User: The target is elongation factor Tu from Pseudomonadota.

Target sequence: MENIIATVEISIDVPDPKVSGVRTGYSPHHKFARIDWLASGKHVYDDTDVHYPGETLKAKIKFASWEHMRDSVGVGDHFEILENDRLIGHGVVDAIL

Starting minibinder: MKLELMIQQVNEKFREISVSLIDDDNRDQEHFAILLKKDASEEEIKLAVEALFKAIKKAMKDAGVSPYSGTVKITAEDVKELIEKGKLEIDI

Folding the sequences together gives this model.
Amino acid sequence: MENIIATVEISIDVPDPKVSGVRTGYSPHHKFARIDWLASGKHVYDDTDVHYPGETLKAKIKFASWEHMRDSVGVGDHFEILENDRLIGHGVVDAIL
Amino acid sequence: MKLELMIQQVNEKFREISVSLIDDDNRDQEHFAILLKKDASEEEIKLAVEALFKAIKKAMKDAGVSPYSGTVKITAEDVKELIEKGKLEIDI
């Protein structure tokens, strides 16, 4: 069961855009301002298509460390999406599930 | 192609270990993570990492991508490096 619903942007304006795209199952790191680690989480989108830089998507996200994050994540919180140290995009929490 | 391991402190009691598949064009990244207790032994960490390697290999097969050959293993020294530096890369 996913932990949040978020609006996610796969960014073009980054040093190394993810030109191959993303699809359901994409599992990057997430950096929230109030969380001291890069939190791994799995994205589920509304479809099975590949989505490319420039797209904004609604995603459900399930975090491996949710039990240790939940008190520090709220609706309206922004986060970065990363593959280790590679910036991929950004998101904002729409709902806590 | 590389497997990139990361270990991060979550709080006083837990760490998150993750494994990412990195190819030359960053196209087919697979990523899996697990929590372990901070006091998990090096052997428990090794076993957890090896389970993550198996998960990545299975995900590659399920996606129809030719998986890396053989079985990737890590040594006790690799585990020590992962713990000390927080990261470890393995060529595959």

Expert: Structures and binding effects here are computed rather than measured, and may be mistaken.

User: What's the binding outcome of L35V in the binder?

Expert: A predicted improvement. On the binder's third strand, both Leu35 and Val35 rest against target Ser65, while binder His31 loses its packing against target Ser40. Valine generally suits strands, which may help, but the contacts don't explain the gain. L35V is carried forward.

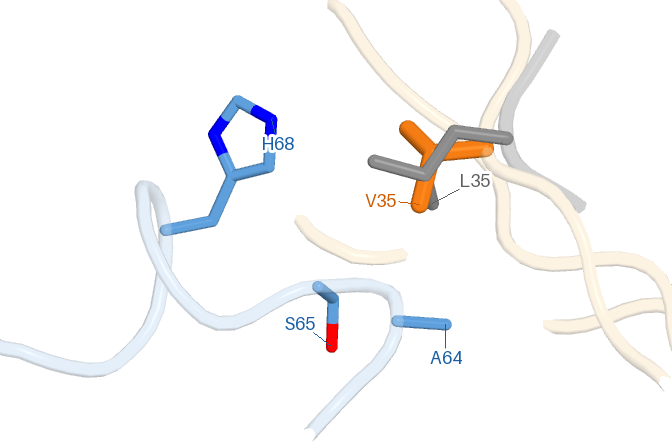
L35V near target Ala64, Ser65 and His68, with the old side chain gray, the new one orange and target residues blue. Dashes in these pictures mark polar contacts in a single prediction; the text counts only contacts that most of the models share.

User: Would you expect E4F to help this binder engage the target?

Expert: No, predicted engagement seems unaffected. Glu4, on the binder's first strand, touches and hydrogen-bonds to target Asn84. Phenylalanine keeps the contact without the bond, and binder His31 regains its packing against target Ser40. These changes may offset each other, and Glu4 stays.

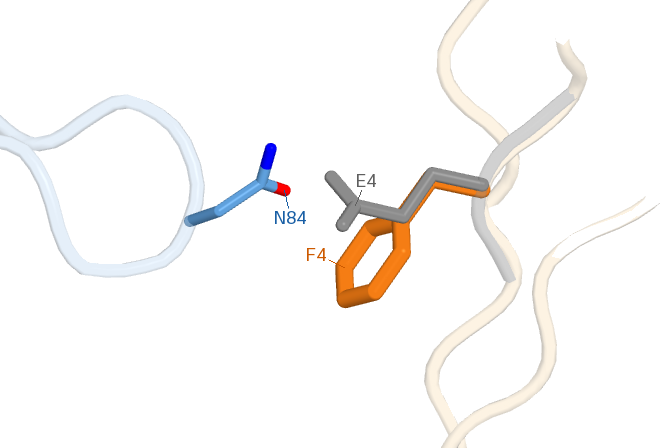
E4F beside target Asn84.

User: Explain how A33H changes binding to the target.

Expert: It severely erodes predicted binding. Ala33, on the binder's third strand, only grazes target Ser40 and Ala64. With histidine, the binder cannot be placed reliably, perhaps because there is room here for a methyl group but not a ring. Ala33 stays.

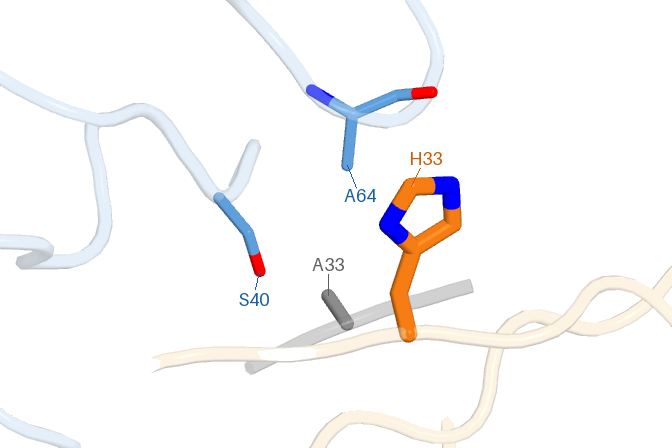
A33H near target Ser40 and Ala64.

User: What's the binding outcome of H31L?

Expert: A predicted reduction. His31, on the binder's third strand, lies against target Ser27 and His29 and hydrogen-bonds to target Ser40. Leucine touches all three, but its hydrocarbon side chain cannot make that bond. This plausibly explains the decline, although contacts also shift at binder Asp28 and Gln29. His31 is retained.

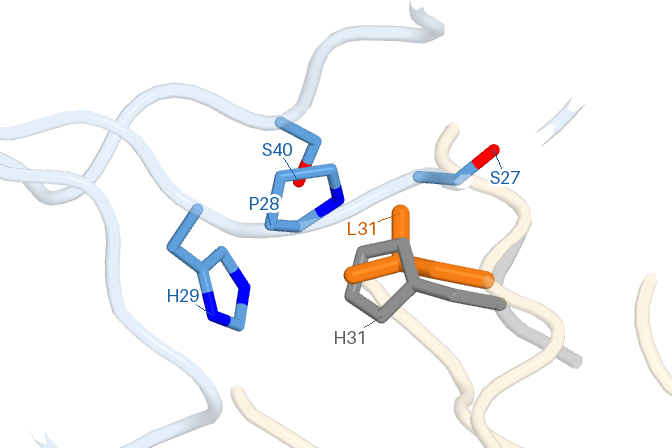
H31L among target Ser27, Pro28, His29 and Ser40.

User: Would you expect Q8Y to help the binder engage?

Expert: No, it is expected to hinder engagement greatly. Gln8, on the binder's first strand, sits against target Trp37 and Leu38 and hydrogen-bonds to the latter's backbone. Tyrosine touches both but loses the bond, suggesting that packing cannot replace a well-placed amide. A new backbone hydrogen bond from binder Asp28 to target Glu83 doesn't rescue the variant.

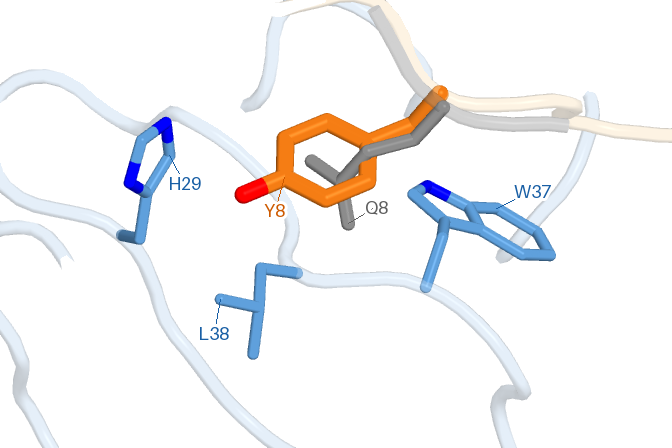
Q8Y near target His29, Trp37 and Leu38.

User: Briefly, how does Q9W change binding?

Expert: It sharply weakens modelled binding. Glutamine and tryptophan at this first-strand position both merely brush target Trp37, and binder His31 gains packing against target Ser40. The contacts don't account for so large a loss. Gln9 stays.

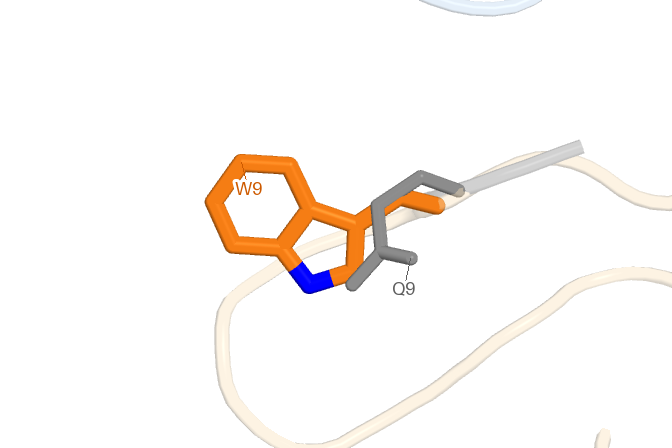
Q9W, with no target residue near enough to be drawn.

User: What's the binding outcome of V10P + R27F + D28G?

Expert: A computed reduction. Val10, on the binder's first strand, touches target Trp37 and His68, whereas proline reaches only Trp37. In the binder's loop, Arg27 skims target Ser20, while Phe27 lies against target Glu83 and Asn84. Gly28 removes an acid close to target Glu83 and forms a hydrogen bond between its backbone and that of target Ser27.

Some packing is gained elsewhere, but binder Asn11 and Ser18 lose their hydrogen bonds to target His68 and His29, respectively. Proline may distort the strand, though no single replacement can be blamed. None is kept.

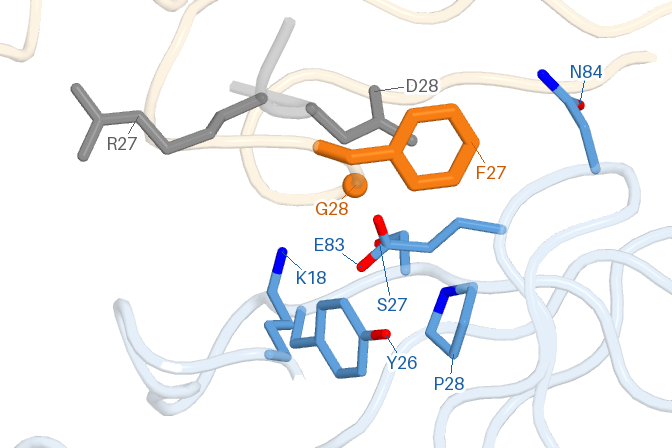
R27F + D28G near target Lys18, Ser27, Glu83 and Asn84, with the old binder laid onto the new pose.

User: Would you expect Q8S to help engagement?

Expert: No, the prediction is a large setback. Serine seems too short to reach across: it loses glutamine's packing against target Trp37 and Leu38 along with the backbone hydrogen bond. Binder Glu16 also loses a hydrogen bond to target Ser65. Being polar is apparently not enough here, and Gln8 stays.

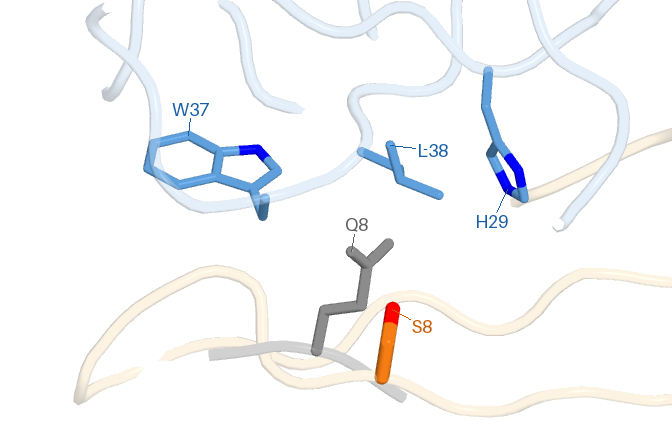
Q8S near target His29, Trp37 and Leu38.

User: Explain how E16D changes binding.

Expert: It badly erodes predicted binding. Glu16, on the binder's second strand, hydrogen-bonds to the backbone and side chain of target Ser40, and to target Ser65. Aspartate yields no trustworthy bound arrangement. It has the same charge but is one carbon shorter, so reach probably matters. Glu16 remains.

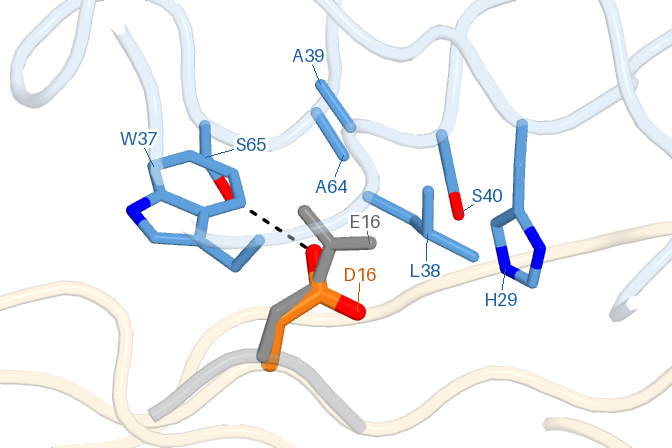
E16D with nearby target residues, including Ala39, Ser40 and Ser65.

User: What's the binding outcome of N11S?

Expert: A predicted improvement. Asn11, on the binder's first strand, hydrogen-bonds to target His68, while serine nestles against that residue. Binder Val10 now reaches target Ser65, the backbone of binder Arg27 bonds to target Arg86, and binder Asp28 leaves target Glu83 to hydrogen-bond with target Ser20. Binder Ser18 loses its bond to target His29.

The smaller side chain may let the binder settle differently, easing repulsion between the two acids. N11S joins L35V in the best design so far.

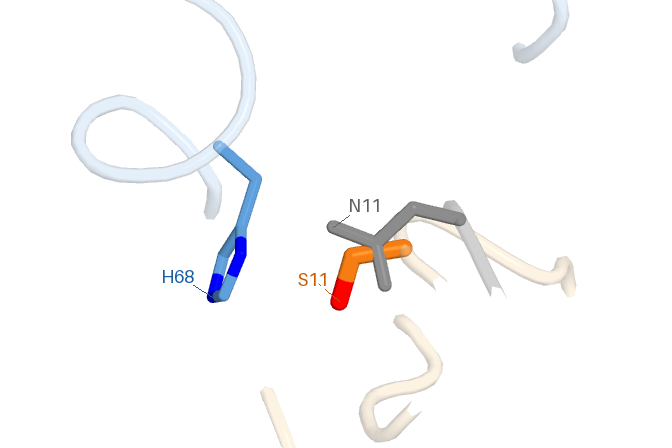
N11S beside target His68.

User: Would you expect E4I + S20M + V35L to help the binder engage?

Expert: No, modelled engagement stays about the same. Ile4 trades glutamate's hydrogen bond to target Asn84 for packing. Binder Ser20, on the second strand, hardly reaches target Asn84, while methionine lies against target His29 and Glu83. Leu35 touches target Ser65, as valine does.

Binder His31 gains contacts with target Ser27, His29 and Ser40, but the binder's loop loses a salt bridge to target Asp16 and hydrogen bonds to target Arg86 and Ser20. Gains and losses may cancel, and the variant is set aside.

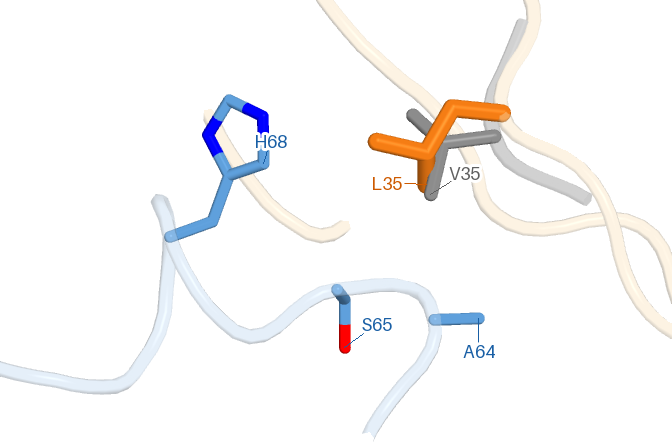
V35L near target Ala64, Ser65 and His68.

User: How does D28N change binding?

Expert: It erodes predicted binding. Asp28, in the binder's loop, hydrogen-bonds to target Ser20. Asparagine instead leans against target Glu83 and bonds to it through its own backbone. Binder Arg27 loses its backbone bond to target Arg86, and binder Gln29 loses contact with target Glu83. Removing the charge may let the loop drift into a less useful position. Asp28 stays.

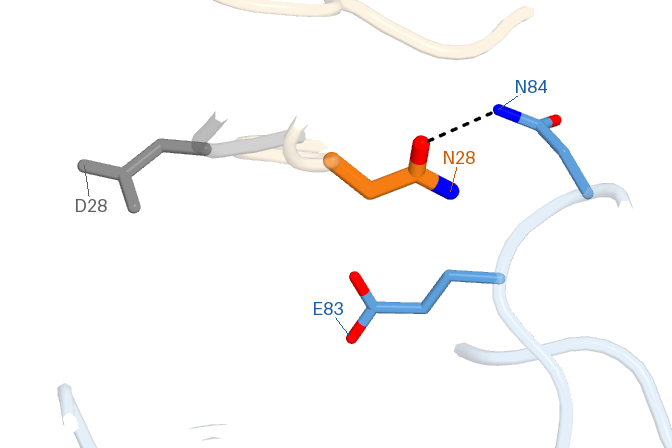
D28N near target Glu83 and Asn84, with the old binder laid onto the new pose.

User: What's the binding outcome of D28S?

Expert: A predicted reduction. Serine also exchanges the bond to target Ser20 for contact with target Glu83, with the same losses at binder Arg27 and Gln29. Neutral side chains of different sizes behave alike, suggesting that aspartate's charge helps position this loop. The replacement is dropped.

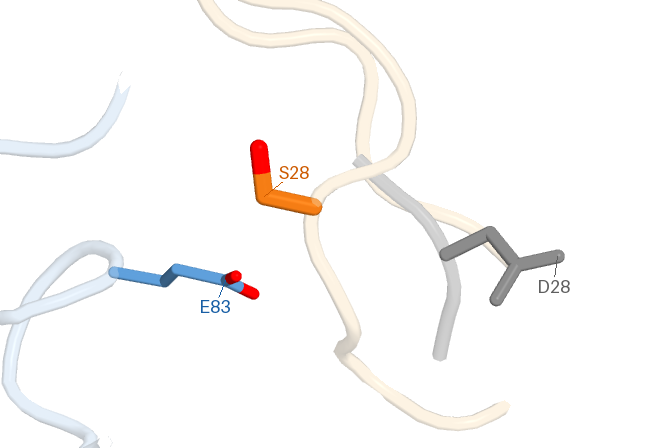
D28S beside target Glu83, with the old binder laid onto the new pose.

User: Would you expect Q29E to help engagement?

Expert: No, it is predicted to hinder it. Gln29, on the binder's third strand, hydrogen-bonds to the backbone of target Ser27 and touches target Glu83. Glutamate holds neither contact, and binder Arg27 loses its links to target Asp16 and Arg86. Swapping a hydrogen-bond donor for a negative charge near target Glu83 is a plausible cause. Gln29 stays.

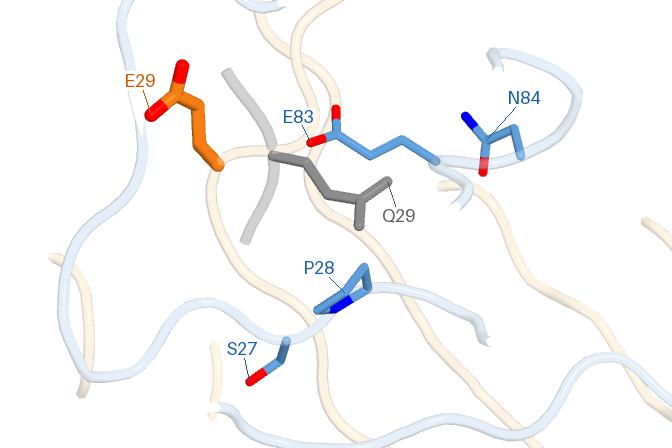
Q29E near target Ser27, Pro28, Glu83 and Asn84.

User: Explain briefly how E4K changes binding.

Expert: It boosts predicted binding. Lysine lies along target Asn84 in place of glutamate's hydrogen bond, while binder Ser18 and Ser20 gain hydrogen bonds to target His29 and Asn84, respectively. Since neutral phenylalanine makes little difference here, the benefit may come from placing a positive charge near target Asp85. E4K joins the best design so far.

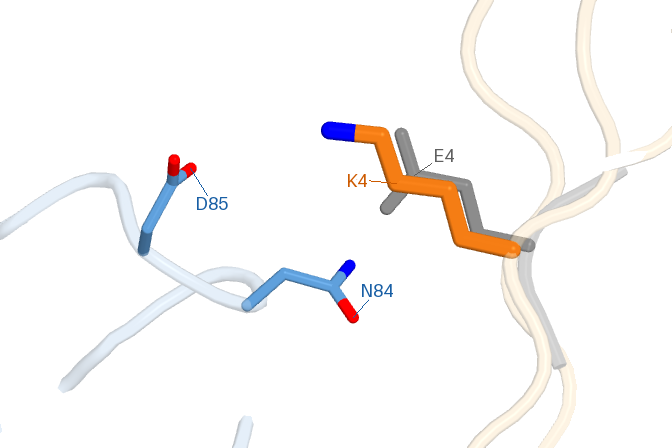
E4K beside target Asn84 and Asp85.

User: What's the binding outcome of Q8F?

Expert: A large predicted reduction. Phenylalanine preserves contact with target Trp37 and Leu38 but cannot hydrogen-bond to the latter's backbone. Binder Ser11 also loses a bond to target His68 that it makes in the best design so far, while binder Met6 gains contact with target Asn84. Tyrosine, serine and phenylalanine all forfeit the backbone bond, making that the likely shared cause. Gln8 stays.

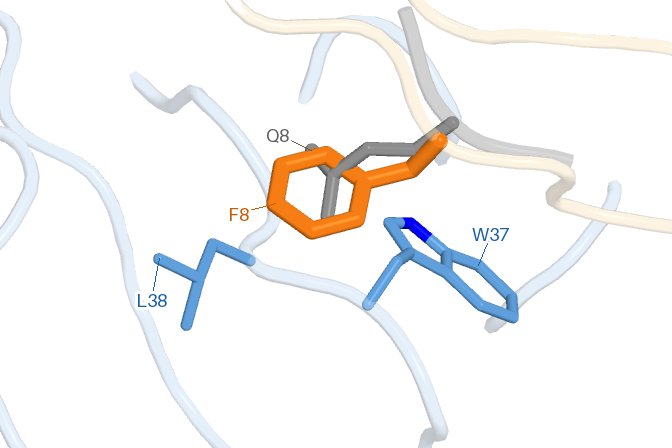
Q8F beside target Trp37 and Leu38.

User: Would you expect R27Q + F32E + K37P to help the binder engage?

Expert: Yes, it is expected to help. In the best design so far, binder Arg27 only brushes target Lys18, Ser20 and Arg86, whereas glutamine hydrogen-bonds to the latter two. Binder positions 32 and 37, on the third strand, make no lasting target contact before or after. The backbone of binder Asp28 gains a bond to target Lys18, and binder Met6 and His31 gain packing against target Asn84 and Ser40, respectively.

A neutral amide may suit this patch of basic residues better than arginine, but no variant isolates R27Q. All three replacements are carried forward.

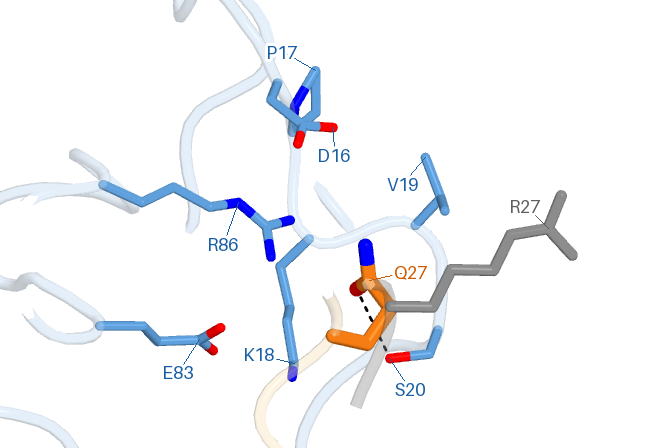
R27Q with nearby target residues, including Asp16, Lys18, Ser20 and Arg86.

User: Explain how I34E changes binding.

Expert: It leaves predicted binding about as is. Neither isoleucine nor glutamate at this third-strand position keeps contact with the target, which may be why such different chemistry is tolerated. Ile34 stays.

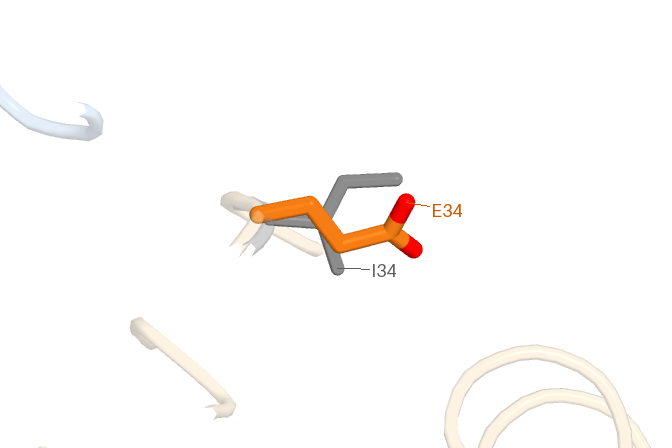
I34E, with no target residue near enough to be drawn.

User: Which design comes out best overall?

Expert: The one carrying E4K + N11S + R27Q + F32E + L35V + K37P. Its predicted binding is far better than the starting design's, and its interface is modelled with confidence.

Final sequence: MKLKLMIQQVSEKFREISVSLIDDDNQDQEHEAIVLPKDASEEEIKLAVEALFKAIKKAMKDAGVSPYSGTVKITAEDVKELIEKGKLEIDI

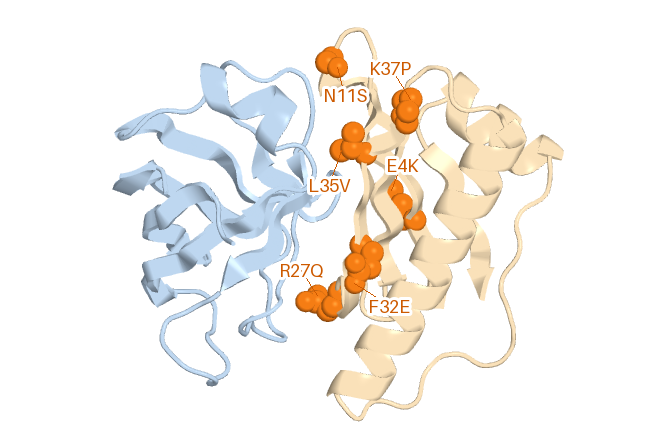
The whole final complex, with the target pale blue, the binder pale orange and side chains that differ from the start as orange spheres.

User: What does this target want from a binder?

Expert: The predictions favor polar side chains of just the length needed to hydrogen-bond with the target's strands: binder Gln8 to the backbone of target Leu38, binder Glu16 and His31 to target Ser40, and binder Ser18 to target His29. Beside them, they favor compact binder residues, namely Val10, Ser11, Ala33 and Val35, around target Trp37, Ala64, Ser65 and His68. Binder Phe14 also rests against that histidine.

At the target's loops, they favor lysine at binder position 4, which forms a salt bridge with target Asp85 in the final design, while binder Met6 and Ser20 meet target Asn84. The favored binder loop is polar, with Asn26, Gln27 and Asp28 together hydrogen-bonding to target Asp16, Lys18, Ser20, Glu83 and Arg86.

In the binder, the predictions argue most strongly against aromatic rings or serine at position 8, tryptophan at 9, a shorter acid at 16 and histidine at 33. They also disfavor neutralizing Asp28, making Gln29 acidic, and trading the hydrogen bonding of His31 for hydrophobic contact alone.